# Fitting a Helical Minibinder to a DUF4296 Protein

A binding site that mixes hydrocarbon with charge poses a problem of placement. Burying nonpolar surface favors association, but burying a charge costs hydration that a partner must repay. The DUF4296 domain-containing protein from Flavobacteriaceae presents such a site, with leucine, isoleucine and tyrosine lying among polar and charged side chains on its helices.

Target sequence: MKQNPLIYILLVLLFVSCYGVQKPDKPDDLLSEDKMVDVLVDLTIMSSAKGINKRELENRGIMPDSFIYNKHKIDSAQFVSSNDYYAYDIEKYNEMYVKVKTKLEDLRAFYKAEEEKSKEKQKKEKLKLSKNKLKGPIKK

Starting minibinder, 64 residues: MSRKERSRREEMIEILERALEALDLIEEIAEAGGSPKKAIMFFLIFGGKETLEELREILEEEEQ

The predicted pose of the binder on its target:
């Protein structure tokens, strides 16, 4: 039976994740706090989208977390090691998640404001059409 | 604005609202003495706030 070294590497990675109770060493390629926040925002949005309509996202080809990692020019190993490092300091990790929550709230406010503008434009256009029907079409 | 553009905007609002609810659940798990790292990774891997609700119930049973 041939043993695939890649399988051993995957198993070791899984065991290291299970033993994450020790203070992790600072990774050489640690993401900055600001970059970590931006990555977490995108990953959180993706995860929420998966929970709502996973099949629709897969049909659009918008599924692998690698899309987000590529956008930020990082890989999953760099993210995981950075997350493990920051998560050990609970006070700092909570501060990072306050920033993530604030960015999501700002995005929600932006899209809700865009929705409100769209409703106001439609209301004005509908009213304008009603006025034109009373004035323009009657003059036929 | 096209009907497709408004539908996508409404979908994004729902996505963001559920993401914020998921973060609130992660906060509750952390305040109850759970592991915020595990809750976050669970959410990121499996998707959806419903996964966090199951994790919270498991953790609450351990406290009893």
């Amino acid at each position: 039976m041939k043993q695939n070294p890649l399988i051993y590497i995957l198993l070791v990675l899984l065991f290291v994740s299970c033993y994450g109770v020790q203070k992790p060493d600072k990774p050489d390629d640690l993401l900055s706090e600001d970059k970590m926040v931006d990555v977490l925002v995108d990953l959180t949005i993706m995860s929420s989208a998966k929970g709502i309509n996973k099949r629709e996202l897969e049909n659009r080809g918008i599924m692998p977390d690698s899309f987000i990692y590529n956008k930020h020019k990082i890989d999953s190993a760099q993210f995981v090691s950075s997350n493990d490092y920051y998560a050990y300091d609970i006070e700092k990790y909570n501060e990072m998640y306050v920033k993530v929550k604030t960015k999501l709230e700002d995005l929600r406010a932006f899209y809700k404001a865009e929705e409100e503008k769209s409703k106001e434009k439609q209301k004005k256009e509908k009213l304008k059409l009603s006025k034109n029907k009373l004035k323009g079409p009657i003059k036929k | 604005m096209s009907r497709k553009e408004r539908s996508r905007r409404e979908e994004m609002i729902e996505i963001l609202e559920r993401a914020l609810e998921a973060l609130d659940l992660i906060e509750e798990i952390a305040e109850a003495g759970g592991s915020p790292k595990k809750a976050i990774m669970f959410f990121l891997i499996f998707g959806g706030k419903e996964t966090l609700e199951e994790l919270r119930e498991i953790l609450e049973e351990e406290e009893q």

All structures and binding outcomes described here are computed, not measured. Each variant is compared with the parent, meaning the best design so far, and substitutions always refer to the binder.

## 1. R9K

In binder helix 1, R9 lies against target Y111, E114 and E115, forming a salt bridge with E115 and a hydrogen bond with S118. Versus the parent, the R9K variant is probably an equally good binder. Lysine keeps only the E114 contact, while binder I13 gains one with target E115. The arginine's polar bonds appear to add little. The parent is unchanged.

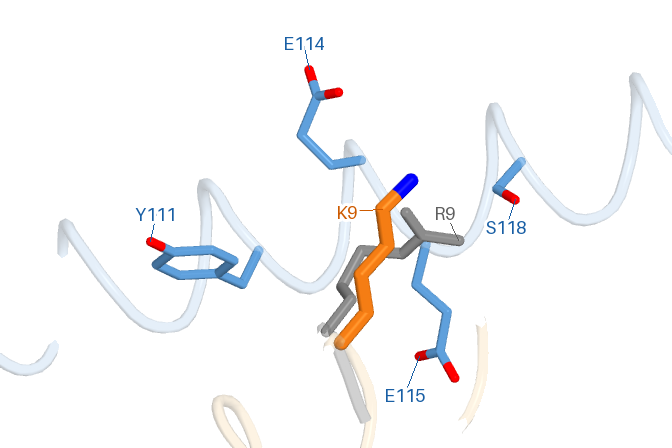
R9K, with the old side chain in gray, the new one in orange, and target Y111, E114, E115 and S118 in blue. Here and below, any dashes link polar atoms that lie close in one sampled model; only those that persist from model to model count as bonds in the text.

## 2. E14P

Binder E14, also in helix 1, rests on target I52. E14P is predicted to be an affinity-reducing change. Proline only grazes I52, and binder R9 loses its packing and salt bridge with target E115. Lacking an amide hydrogen, proline probably disturbs the helix. E14 stays.

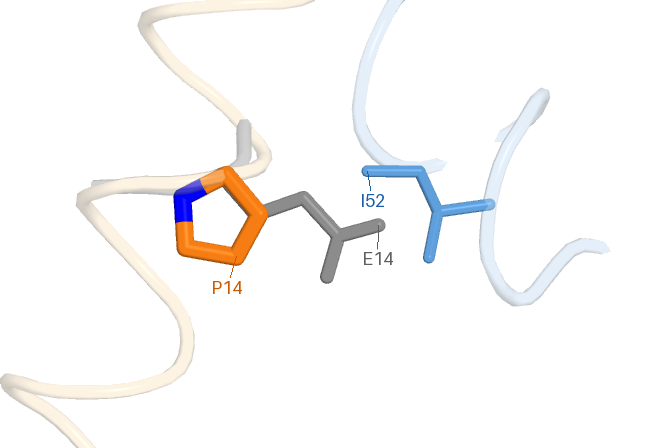
E14P beside target I52.

## 3. L16R

Binder L16 sits in the middle of helix 1, among target I45, L107, R108 and Y111. The computed verdict on L16R is a severely impaired binder. No reliable bound arrangement emerges, so new contacts cannot be assigned. The likely cause is a long, charged side chain forced into a largely nonpolar pocket beside target R108. L16 is retained.

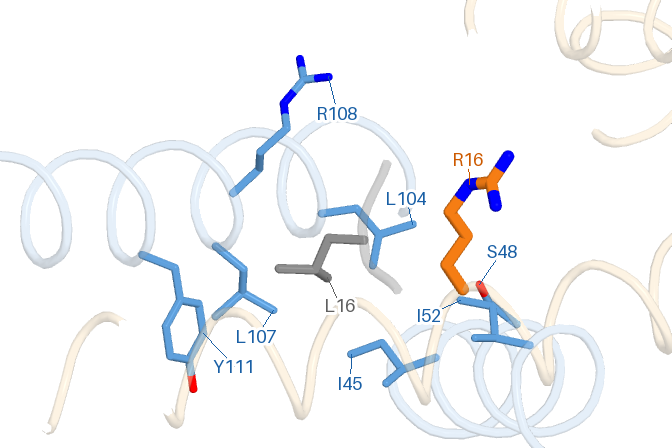
L16R laid onto the parent's pose, with target I45, L104, L107, R108 and Y111.

## 4. E14V

Valine now replaces binder E14, the neighbor of target I52. Upon E14V, the complex is expected to form as readily as before. Valine scarcely reaches I52, and the salt bridge from binder R9 to target E115 disappears. Proline shares both effects, so its penalty more plausibly comes from the backbone. The parent keeps E14.

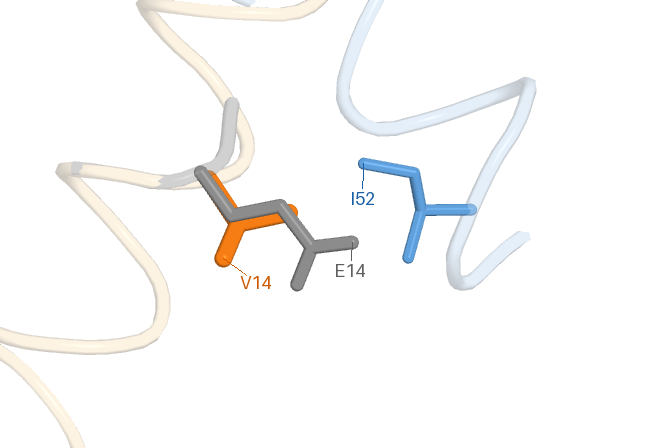
E14V beside target I52.

## 5. R9M

R9M removes the charge from the binder arginine that meets target Y111, E114, E115 and S118. In this variant, modelled recognition of the target is intact. Methionine lies against E114 and E115 without polar bonds. Together with R9K, this suggests that position 9 needs no positive charge. R9 remains.

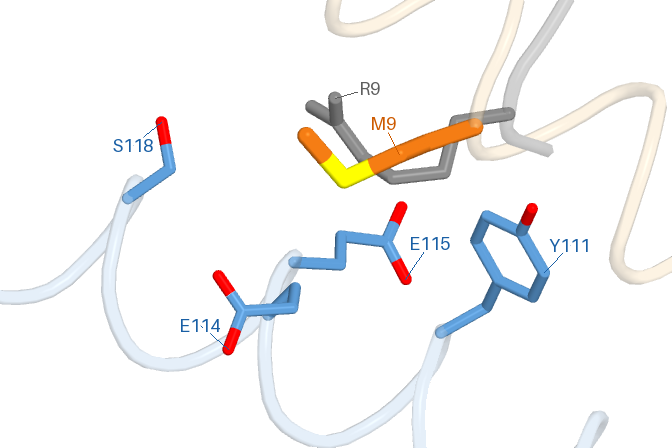
R9M with target Y111, E114, E115 and S118.

## 6. K37A

In binder helix 2, K37 touches target D84 and A87 and forms a salt bridge with D84. K37A is predicted to bind about as well as the parent. Alanine contacts target A87 and Y93 and, among other small shifts, binder M41 reaches target N83. The salt bridge seems dispensable, or else the new contacts offset its loss. The substitution is not carried forward.

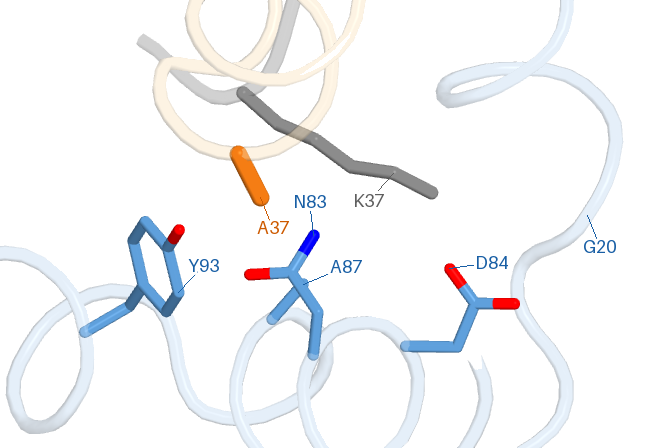
K37A with target N83, D84, A87 and Y93.

## 7. R18I

Binder R18, in helix 1, leans on target I52 and has no salt bridge to the target. R18I is computed to be a strongly affinity-enhancing change. Isoleucine settles against target S48, as does binder I15, which gives up a hydrogen bond there. Binder L44 and I45 gain backbone hydrogen bonds with target S47 and K50, respectively, although helix 2 loses some packing.

A compact nonpolar side chain probably suits this uncharged patch because it avoids the cost of dehydrating arginine. This variant becomes the parent.

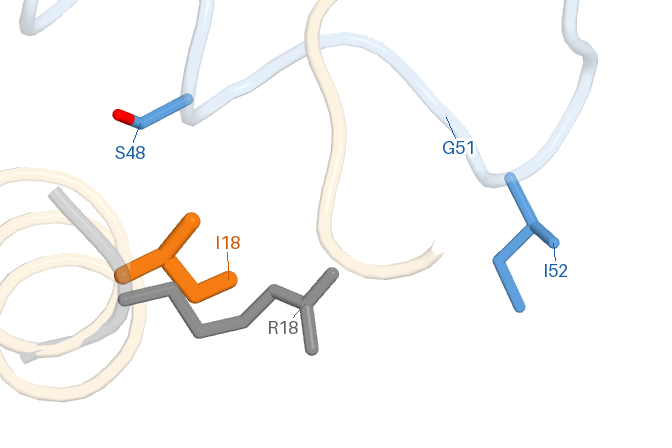
R18I with target S48, G51 and I52.

## 8. E54M

Binder E54, in helix 3, makes no persistent contact with the target. For E54M, the predicted verdict is an equivalent binder. Methionine finds no lasting partner either, presumably because the position lies outside the interface. E54 is kept.

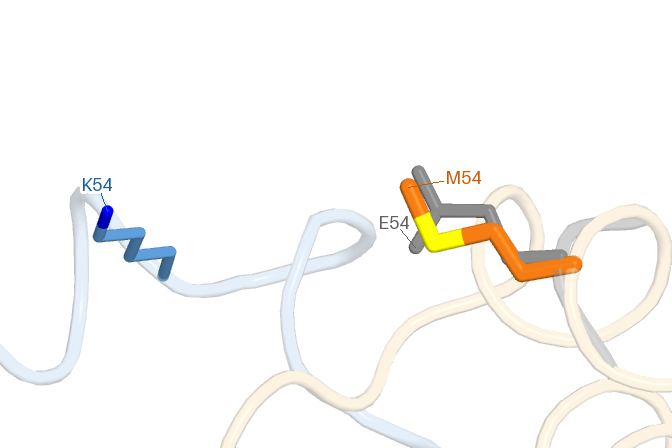
Binder substitution E54M with target K54.

## 9. I18V

Binder I18 lies against target S48, and valine shortens it by one carbon. Upon I18V, the modelled complex forms just as readily. Valine preserves the S48 contact, suggesting that branched, nonpolar character matters more than the extra carbon. The parent retains I18.

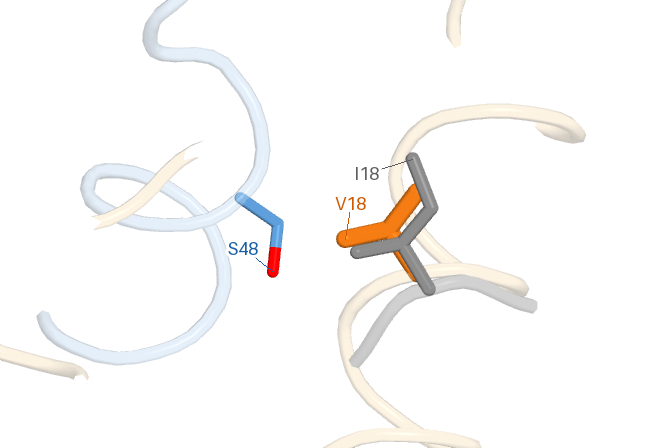
I18V beside target S48.

## 10. L23H

Binder L23, in helix 1, contacts target Y97, K101 and L104. In the L23H variant, predicted recognition is essentially unchanged. Histidine meets target Y97, V100 and L104. Binder A19, I26 and I40 gain contacts, while binder L20 loses target K101. The site apparently adjusts to a polar ring without net benefit, and L23 stays.

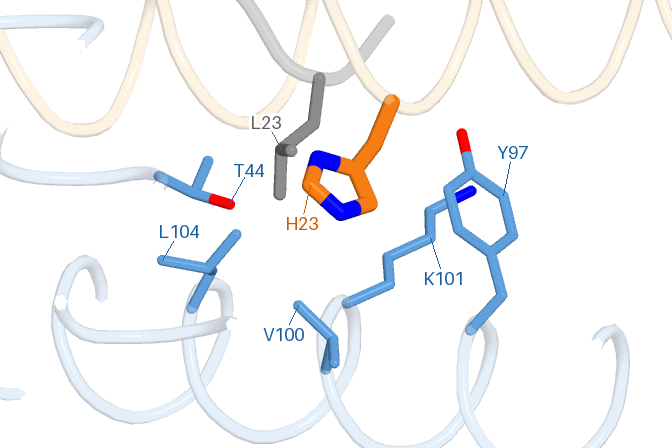
L23H with target Y97, V100, K101 and L104.

## 11. L23P

Proline replaces the same binder leucine, next to target Y97, K101 and L104. Against the parent, L23P is expected to be the weaker binder. Proline keeps Y97 and K101 but loses L104, which binder A19 now touches. Since histidine is tolerated, helix distortion is a likelier cause than a strict need for leucine. The parent is unchanged.

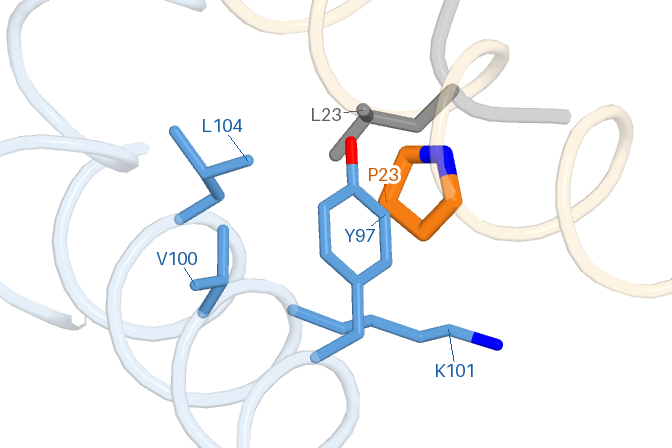
L23P with target Y97, V100, K101 and L104.

## 12. P36L

Binder P36, early in helix 2, touches target Y93. P36L is predicted to enhance affinity. Leucine extends across target Y93, N94 and Y97, and binder L23, I26 and E27 make new contacts with Y97, although contacts from binder L20 and L44 are lost elsewhere. The longer side chain probably covers the tyrosines better, helping both helices close around Y97. P36L joins R18I in the parent.

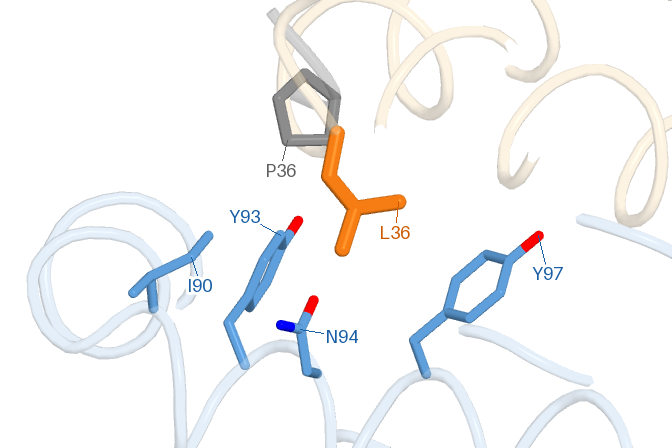
P36L with target I90, Y93, N94 and Y97.

## 13. F46N

Binder F46, in helix 2, only brushes target K50. The computed verdict on F46N is a binder on a par with the parent. Asparagine makes the same marginal contact, so the aromatic ring seems to contribute little to the interface. F46 remains.

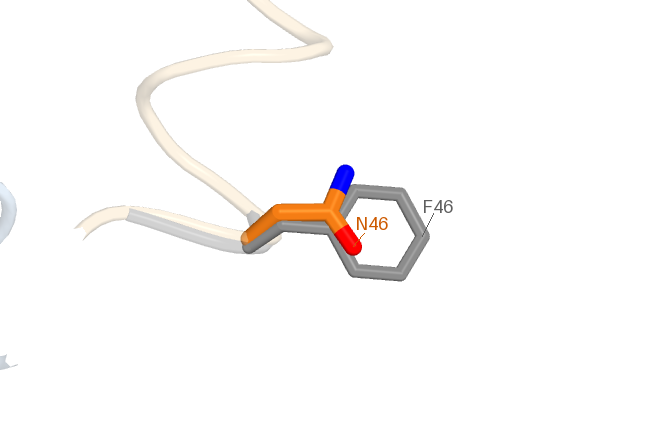
F46N, with no target residue near enough to draw.

## 14. K37P

In the current parent, binder K37 pairs with target D84 and rests on target A87 and Y93. Upon K37P, the complex is predicted to form less readily. Proline touches target A87, I90 and Y93, the salt bridge goes, and contacts around target Y97 rearrange. Alanine gives up that bridge without penalty in an earlier parent, so proline's rigid backbone is the likelier problem. K37 stays.

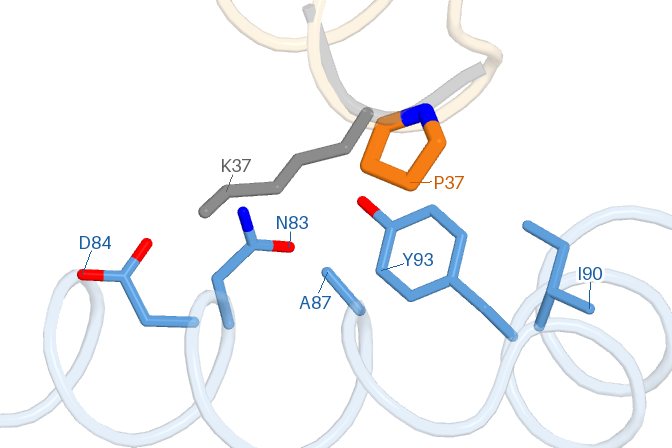
K37P with target D84, A87, I90 and Y93.

## 15. K37Y

K37Y places an aromatic ring where the binder lysine meets target D84, A87 and Y93. Modelled recognition is far poorer in this variant. Tyrosine hydrogen-bonds to D84 and still touches A87 and Y93, but binder E11, L23 and I26 lose contacts with target I52, L104 and Y97, respectively. The bulky ring may shift the whole binder, though the contacts do not fully explain so large an effect. K37 is retained.

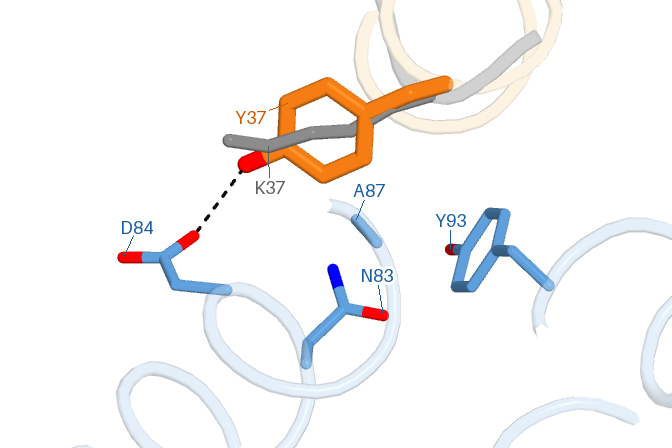
K37Y with target N83, D84, A87 and Y93.

## 16. F43L

Binder F43, in helix 2, covers target S47 and S48. Versus the parent, F43L is predicted to be much the weaker binder. Leucine has no stable contact with the target, and binder E11, E27 and K37 also lose interactions. The reach and flat face of phenylalanine are probably needed to meet these small residues. The parent keeps F43.

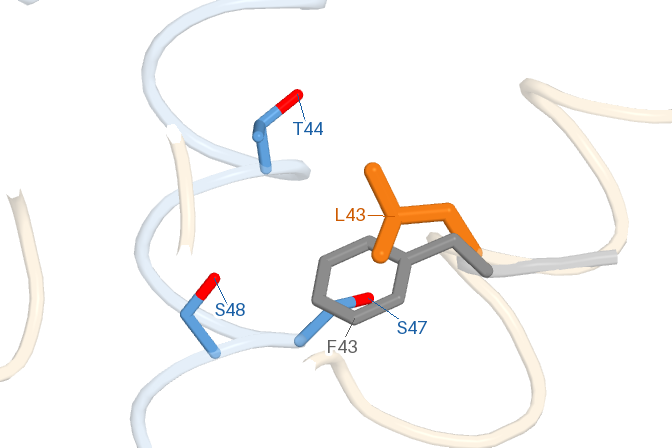
F43L with target T44, S47 and S48.

## 17. M41N

Binder M41, in helix 2, lies against target F79. M41N is computed to reduce affinity. Asparagine leaves F79 and merely skims target N83, while binder L44 loses target T44. A short polar amide is probably a poor replacement for a flexible thioether beside an aromatic ring. M41 stays.

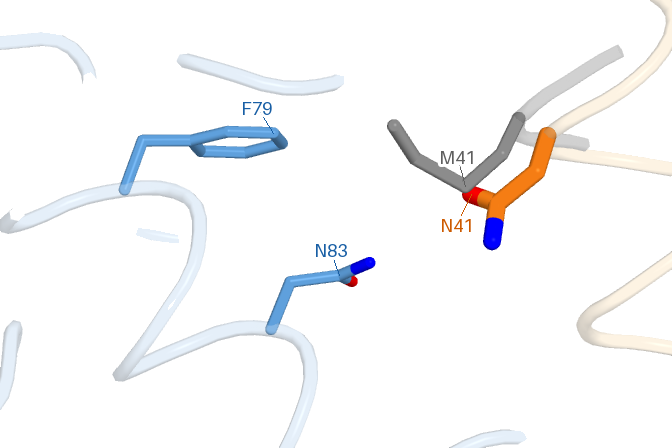
M41N with target F79 and N83.

## What the target asks of a binder

The best design of the series carries R18I and P36L, and its predicted binding is far better than that of the start.

Final sequence: MSRKERSRREEMIEILEIALEALDLIEEIAEAGGSLKKAIMFFLIFGGKETLEELREILEEEEQ

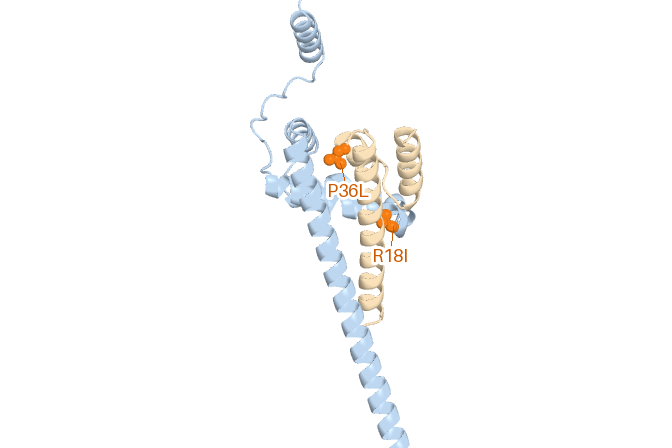
The final complex, with the target in pale blue, the binder in pale orange, and the side chains of binder I18 and L36 as orange spheres.

On binder helix 1, the predictions favor leucine at 16, in the pocket lined by target I45, L107, R108 and Y111, and a compact nonpolar residue at 18, either isoleucine or valine, against target S48. On helix 2, they favor leucine at 36 over target Y93 and Y97, methionine at 41 against target F79, and phenylalanine at 43 over target S47 and S48. Shape appears to count alongside hydrophobicity, since leucine cannot stand in for that phenylalanine.

The salt bridges from binder positions 9 and 37 seem less important: 9 accepts lysine or methionine, and 37 accepts alanine. Binder positions 14, 23, 46 and 54 each tolerate a change of polarity. The predictions disfavor arginine at 16 or 18, proline at helical positions 14, 23 and 37, a bulky tyrosine at 37, and a short polar side chain at 41.